Researcher: How does a small helical binder cover a site where greasy tryptophan rings lie among charged side chains? The target is a dATP/dGTP diphosphohydrolase N-terminal domain-containing protein from an Actinomycetota bacterium.

Target: MPEYGYTVIKKQIIYDDPKARRKFLSGKPDDYRGFEKHRKPHQSKSNPQLGYYWGLLVLEVTKALKALGWTVTVGRHRTSFEREWNQDDTHEWLKHNGARVGDAGENVTLSEHDLEQCSKFITNVLWICEHWLKMDIEKLKAKQPKEKDNE

Starting 70-residue minibinder: MEDFESEESLRMMSQENRKMSKQMFARADEMEKSGEYSKEEIEKVRKFAEYLKKDAEEYRRNWERLFGNR

Predicted complex (target, then binder):
Amino acid sequence: MPEYGYTVIKKQIIYDDPKARRKFLSGKPDDYRGFEKHRKPHQSKSNPQLGYYWGLLVLEVTKALKALGWTVTVGRHRTSFEREWNQDDTHEWLKHNGARVGDAGENVTLSEHDLEQCSKFITNVLWICEHWLKMDIEKLKAKQPKEKDNE
Amino acid sequence: MEDFESEESLRMMSQENRKMSKQMFARADEMEKSGEYSKEEIEKVRKFAEYLKKDAEEYRRNWERLFGNR
């Protein structure tokens, strides 16, 4: 049975891996009936940096990219069309490119299990926000959770 | 363990990273002309632009390997 972790931010469920959940749902017919169980993660520590990433950074970057006119091109040549850029697209893009900011030889990944790697990844995303998207980095950093608040 | 990428994702990453690479090279040139940035800051932007260019090519190559002629 699949499990999909999430954080509640601003009264919304923010999934840790929304693409995996959508992939599961895309395999179901329209009249599929199911239920969901919601519980706190049993043994894993909360990682507030993931909540910050999904609940603030991805949302703000998505708004910025949409304001720049970014869309997803589906298909090719005369049958191609554009669909609206969304949060999943932003995550896929950041997940890949955020791993490569700075040290070209080191892959930095978003990980629940490695708080140091997660923190490095967030720092890379903030660098992109500052230098490419020209966002107000001080406002973004002011909302970043402190590392010691894992209780 | 969920490293498999869809054909659409690979194509998207190649296209968008190539566009961003051009924008980031242009930004580095603007930073240099302004005289307001250190050489180190400018070089970091250029290195990222070069990475994006190489990465877009890698995604295109992977797309050809997985979904192209075999």

Modeller: Every structure and outcome here is computed, with nothing measured. Each mutant is compared with its parent, the best binder so far.

Researcher: By your estimate, do leucine in place of Arg11, phenylalanine in place of Met12 and arginine in place of Phe67 strengthen, weaken or preserve binding?

Modeller: They strengthen it greatly, by this estimate, and this becomes the parent. The starting binder has no reliable placement. Now Leu11 touches target Gly75, and Phe12 rests against target Val72, Trp85, Asp89 and Glu92. Burying these hydrophobic groups may outweigh repulsion between Arg67 and target Arg76.

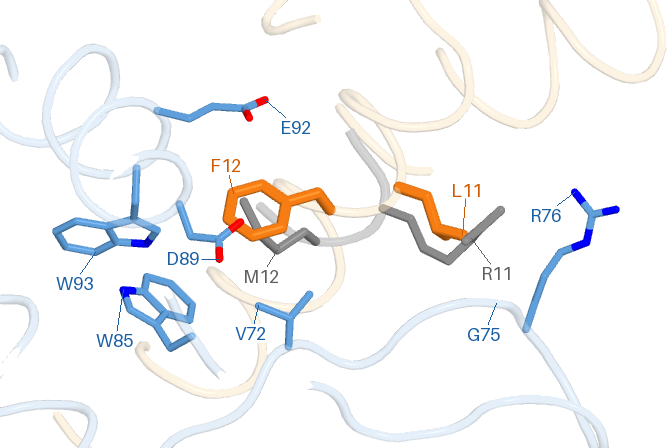
Binder Leu11 and Phe12 (orange, old side chains gray) with target Val72, Gly75 and Trp85 (blue). Throughout, dashed lines are the polar contacts of just the one model drawn; only those that persist from model to model count as bonds in the text.

Researcher: Sort isoleucine in place of Glu2, aspartate in place of Met13 and methionine in place of Lys44: stronger binder, weaker binder or no change?

Modeller: A much weaker binder is predicted, with no dependable pose. The parent's Met13 lies against target Glu92, Trp93 and His96, so aspartate plausibly loses packing while bringing two acids together.

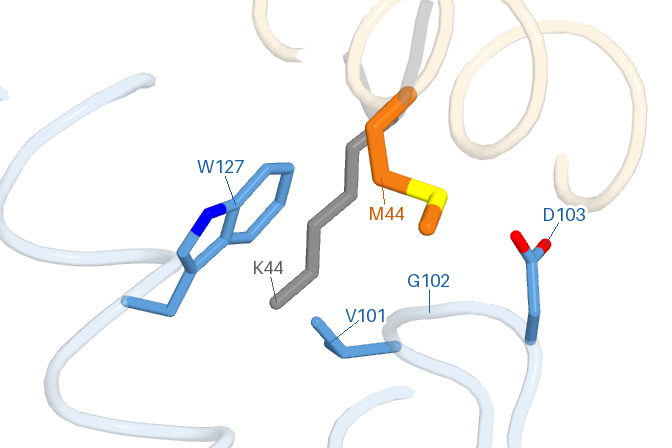
Binder Met44, overlaid on the parent's pose, with target Val101 and Trp127.

Researcher: Do methionine in place of Glu16, histidine in place of Lys19, leucine in place of Met20 and methionine in place of Val45 push affinity up or down?

Modeller: Far down, in the prediction, and docking becomes uncertain. Losing the hydrogen bonds from Glu16 and Lys19 to target Trp70, Thr71 and Thr73 may contribute.

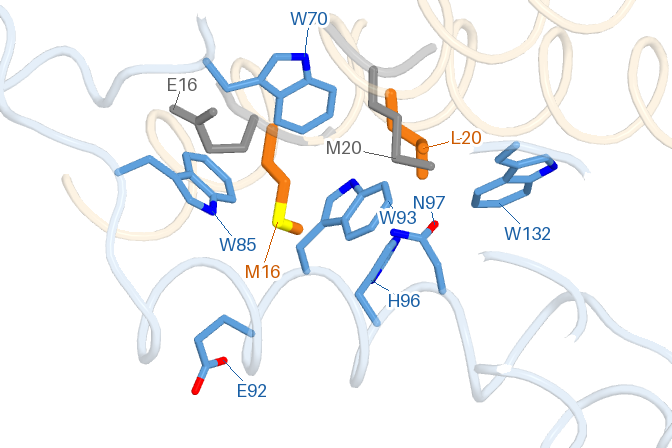
Binder Met16 and Leu20 with target Trp70, Trp85 and Trp93.

Researcher: Would glutamate in place of Phe4, lysine in place of Gln15 and serine in place of Gln23 disrupt binding?

Modeller: No, predicted binding looks undisturbed, and the parent stays. Contact with target His96 at position 4 disappears, but the smaller Ser23 keeps glutamine's hydrogen bond to target Trp132.

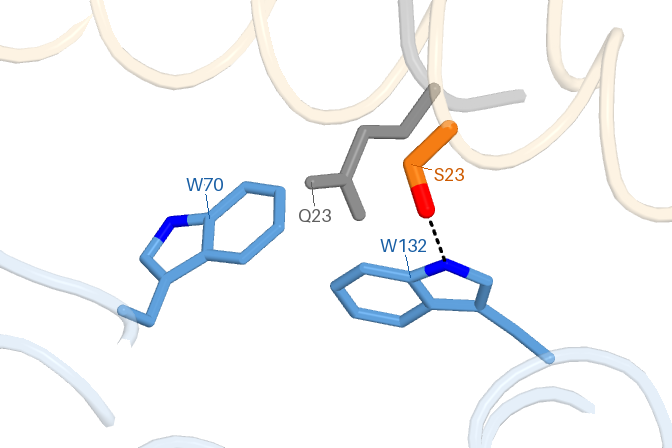
Binder Ser23 with target Trp70 and Trp132.

Researcher: What is your estimate for glutamate in place of Phe4, phenylalanine in place of Ser9 and alanine in place of Lys33?

Modeller: Binding strengthens, by this estimate, and all three carry forward. Position 9 trades a hydrogen bond to target Glu92 for packing against target His96. That ring contact may explain it, since position 4 keeps its partner and Ala33 has none.

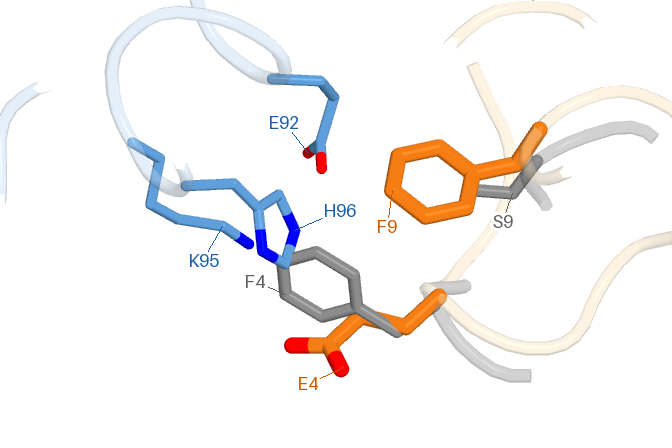
Binder Glu4 and Phe9 with target Glu92 and His96.

Researcher: Stronger, weaker or unchanged with lysine in place of Gln15, phenylalanine in place of Met20 and serine in place of Gln23?

Modeller: Much weaker, as modelled, without a settled pose. Met20 sits among target Trp70, Trp85, Trp93 and Trp132. A rigid ring may not fit there with the binder's Glu16 one helical turn away.

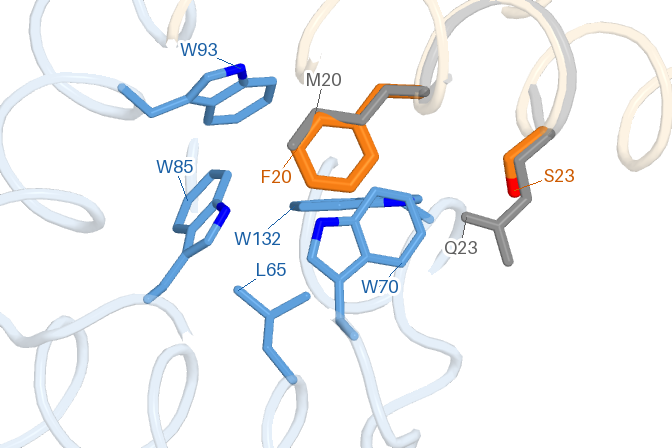
Binder Phe20 and Ser23, overlaid on the parent's pose, with target Trp70, Trp93 and Trp132.

Researcher: Which way does affinity move with aspartate in place of Glu2, threonine in place of Glu16 and phenylalanine in place of Met20?

Modeller: Sharply down, as computed. Thr16 touches target Trp85 and Trp93 but gives up glutamate's hydrogen bonds, while Phe20 lacks methionine's contact with target Trp85. Perhaps the ring is incompletely seated.

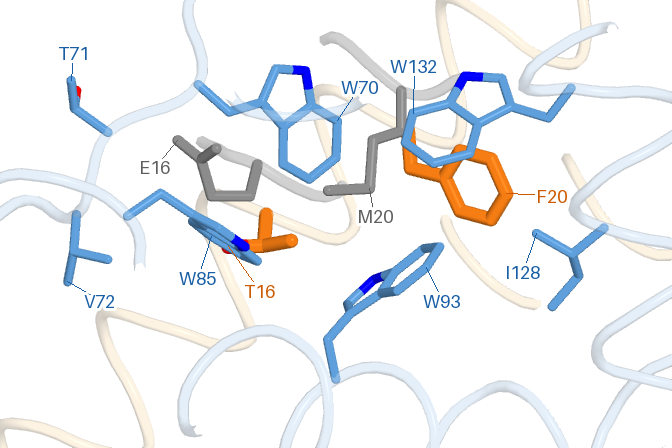
Binder Thr16 and Phe20 with target Trp70, Trp85 and Trp93.

Researcher: Would serine in place of Lys19, leucine in place of Met20 and glutamate in place of Arg27 disrupt binding?

Modeller: Yes, predicted binding is badly disrupted, leaving no clear pose. Glu27 could relieve repulsion from target Lys134, but serine probably cannot reach target Trp70 and Thr71 as Lys19 does, and leucine may fill the tryptophan pocket poorly.

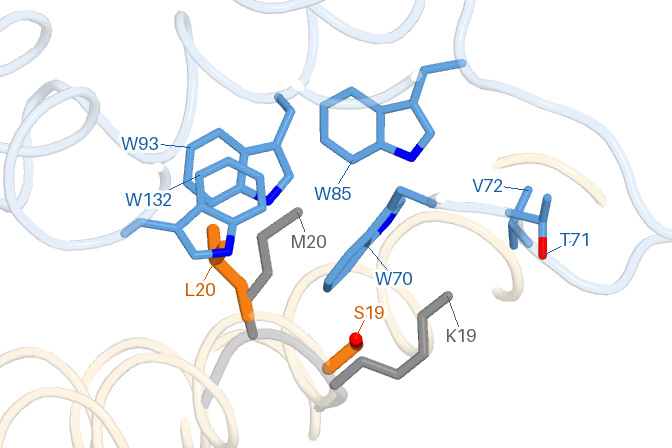
Binder Ser19 and Leu20, overlaid on the parent's pose, with target Trp70, Thr71 and Trp93.

Researcher: Do methionine in place of Phe12, valine in place of Met13 and isoleucine in place of Lys44 strengthen, weaken or preserve binding?

Modeller: They weaken it greatly, by this estimate, and placement becomes unreliable. The original residues cover target Trp85, Trp93 and Trp127, respectively. Removing a ring and shortening two side chains may leave gaps.

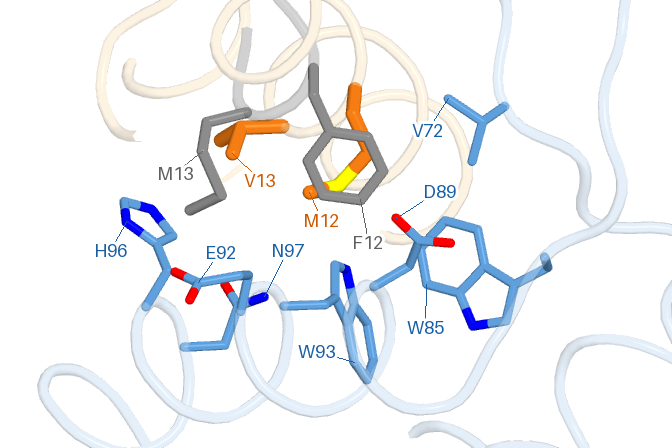
Binder Met12 and Val13 with target Trp85, Trp93 and His96.

Researcher: How would you classify threonine in place of Glu16, phenylalanine in place of Met20, serine in place of Gln23 and glutamine in place of Tyr59?

Modeller: A stronger predicted binder, and the new parent. Phe20 reaches all four pocket tryptophans plus target Leu65, while position 59 still only grazes target His96. Since Phe20 fares badly in mutants with just one of Thr16 and Ser23, I infer that it needs both smaller neighbours, though other substitutions differ too.

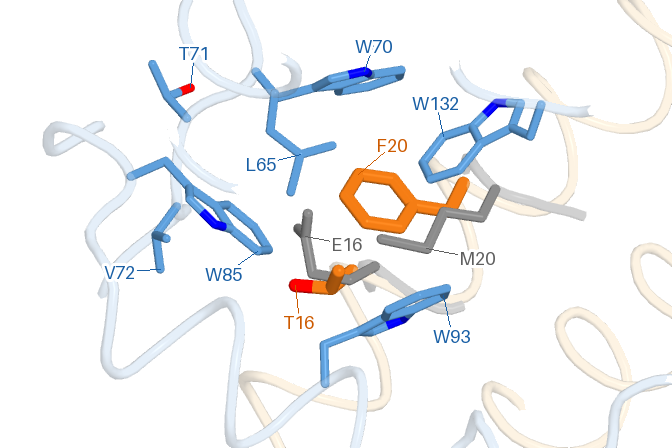
Binder Thr16 and Phe20 with target Leu65, Trp70, Trp85, Trp93 and Trp132.

Researcher: Does affinity rise or fall with methionine in place of both Phe12 and Phe20, glutamine in place of Ser23 and glutamate in place of Arg60?

Modeller: It is predicted to fall steeply. Met12 retains only target Val72, and Met20 only target Trp93 and Trp132. The lost packing apparently outweighs removing a positive charge near target Arg76.

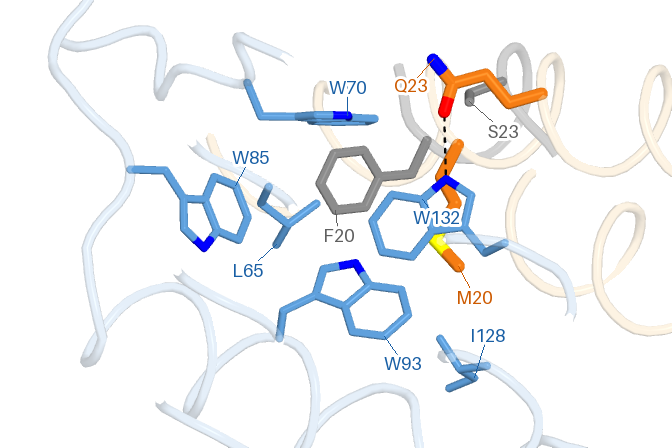
Binder Met20 and Gln23 with target Trp70, Trp93 and Trp132.

Researcher: Would arginine in place of Lys19, valine in place of Arg27, isoleucine in place of Val45 and tyrosine in place of Leu52 disrupt binding?

Modeller: Yes, severely in the prediction, with no convincing pose. Valine cannot reproduce Arg27's hydrogen bond to the target's His131 backbone, and tyrosine may crowd target Trp93 and Asn97, where Leu52 fits.

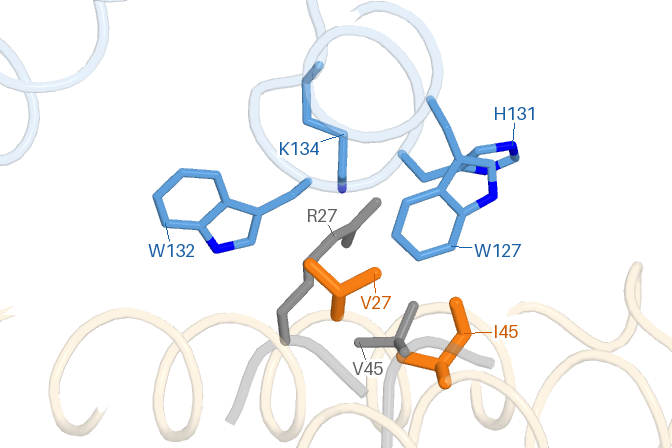
Binder Val27 and Ile45 with target Trp127, His131 and Lys134.

Researcher: What do you expect from tyrosine in place of Leu11, isoleucine in place of Lys19 and arginine in place of Met24?

Modeller: Binding weakens greatly, by this estimate, and the pose is unresolved. Arginine may bury a charge where Met24 meets target Trp93 and Trp132, and isoleucine cannot supply lysine's hydrogen bond.

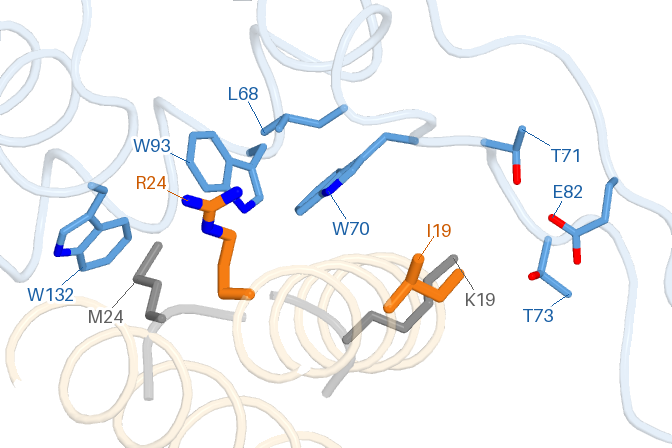
Binder Ile19 and Arg24 with target Thr71, Trp93 and Trp132.

Researcher: Sort lysine in place of Gln15, serine in place of Arg18 and leucine in place of Trp63: stronger, weaker or no change?

Modeller: No real change is predicted, so the parent stays. Lys15 still touches target Thr73, and position 18 has no steady partner. Position 63 loses target Arg76, perhaps offset by Leu11 gaining target Thr73 and Val74.

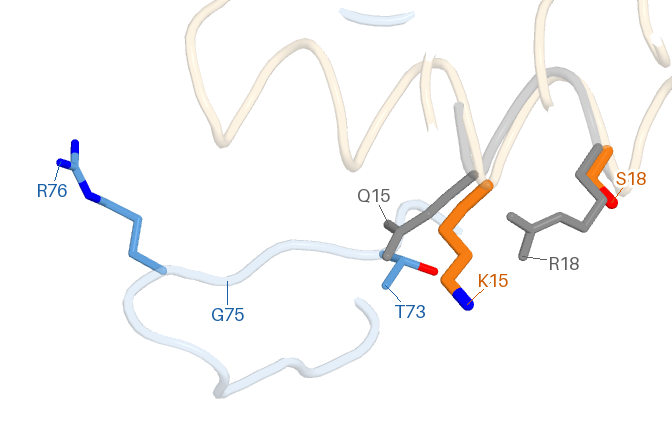
Binder Lys15 and Ser18 with target Thr73, Gly75 and Arg76.

Researcher: Is affinity pushed up or down by asparagine in place of Gln15, histidine in place of Phe20, threonine in place of Arg27 and glutamate in place of Phe48?

Modeller: Far down, as modelled, with no trustworthy placement. Phe48 occupies a patch including target Trp93, Val101, Trp127 and Ile128, where stripping water from glutamate would probably be costly. Histidine also makes position 20 more polar.

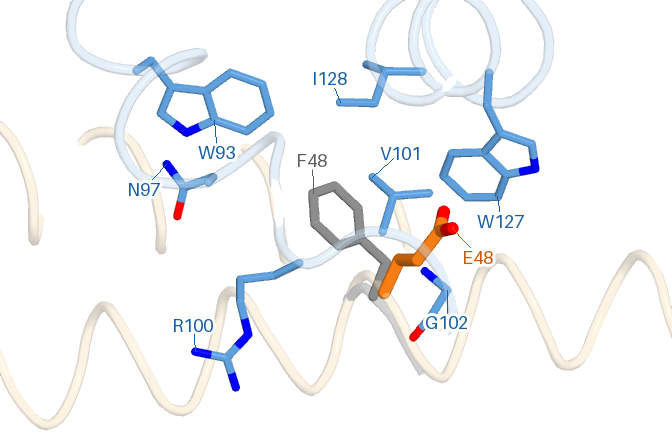
Binder Glu48, overlaid on the parent's pose, with target Trp93, Val101 and Trp127.

Researcher: Would proline in place of Lys19, histidine in place of Arg27 and glutamine in place of Glu30 disrupt binding?

Modeller: Yes, predicted binding weakens. Hydrogen bonds to the target backbone at Thr71 and His131 disappear, as does Glu30's salt bridge to target Lys134. Proline may also strain the first helix.

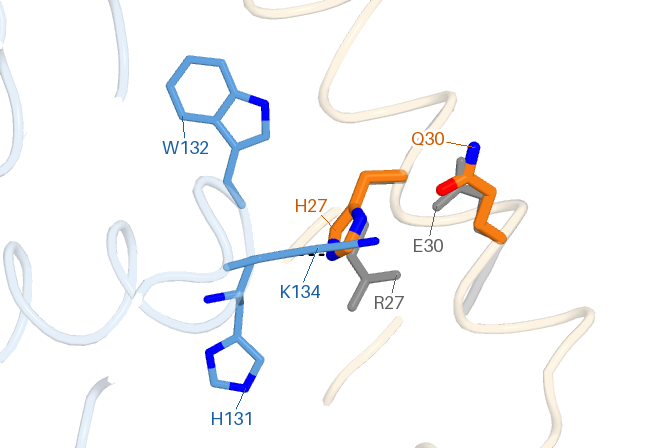
Binder His27 and Gln30 with target His131 and Lys134.

Researcher: Do histidine in place of Phe9, serine in place of Thr16 and aspartate in place of Asn17 strengthen, weaken or preserve binding?

Modeller: They weaken it greatly, by this estimate, and no firm pose emerges. Asn17 hydrogen-bonds to target Trp93 and Asn97, and aspartate swaps its donor group for a charge. Serine lacks threonine's methyl for packing. Either could contribute.

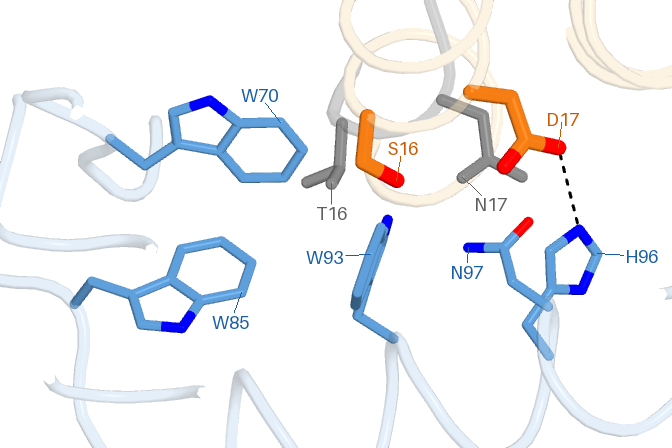
Binder Ser16 and Asp17 with target Trp85, Trp93 and Asn97.

Researcher: Stronger, weaker or unchanged with phenylalanine in place of Leu11, isoleucine in place of Met13, arginine in place of Lys19 and leucine in place of Phe20?

Modeller: Weaker, as computed. Leu20 misses target Leu65 and Trp85, suggesting an underfilled pocket. Arg19 lacks the bond to target Thr71, and Ser23 loses its contacts.

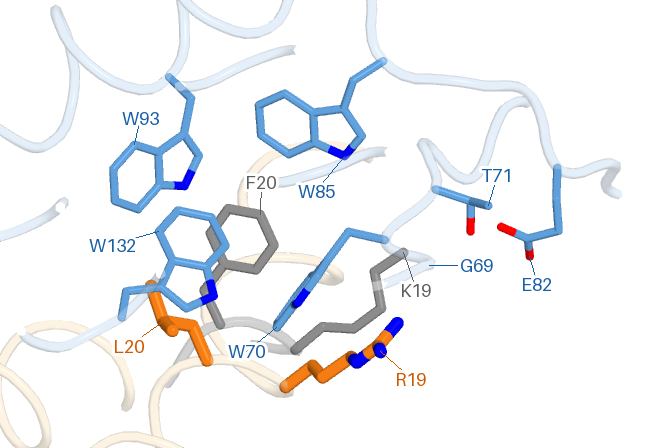
Binder Arg19 and Leu20 with target Trp70, Thr71 and Trp85.

Researcher: Which design is best overall?

Modeller: The current parent, predicted to bind far better than the start. It carries Glu4, Phe9, Leu11, Phe12, Thr16, Phe20, Ser23, Ala33, Gln59 and Arg67.

Final sequence: MEDEESEEFLLFMSQTNRKFSKSMFARADEMEASGEYSKEEIEKVRKFAEYLKKDAEEQRRNWERLRGNR

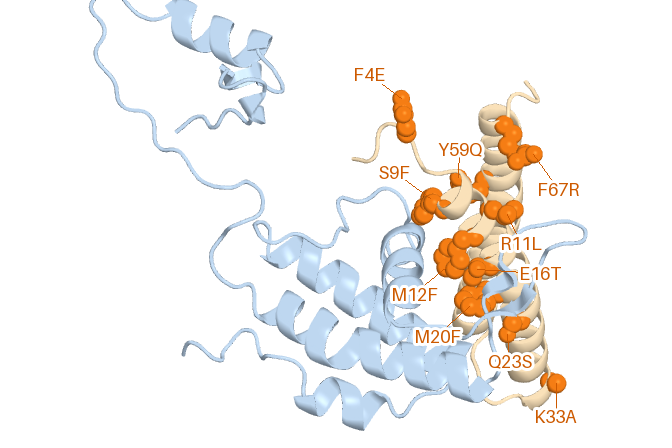
The final complex, with the target pale blue, the binder pale orange and substituted side chains as orange spheres.

Researcher: What does this target want from a binder?

Modeller: The predictions favor hydrophobic cover for its tryptophans: Phe12, Met13, Phe20 and Met24 on the binder's first helix, and Phe48 and Leu52 on the second. Phe20 is favored only alongside the small Thr16 and Ser23, so neighbouring positions are best considered together.

Around that core, they favor the binder's Phe9 against target His96, hydrogen bonds from Asn17, Lys19 and Arg27, and Glu30 paired with target Lys134. They disfavor new charges in the core, smaller replacements for its phenylalanines and loss of the surrounding hydrogen bonds. Because the substitutions come in groups, each individual preference remains an inference.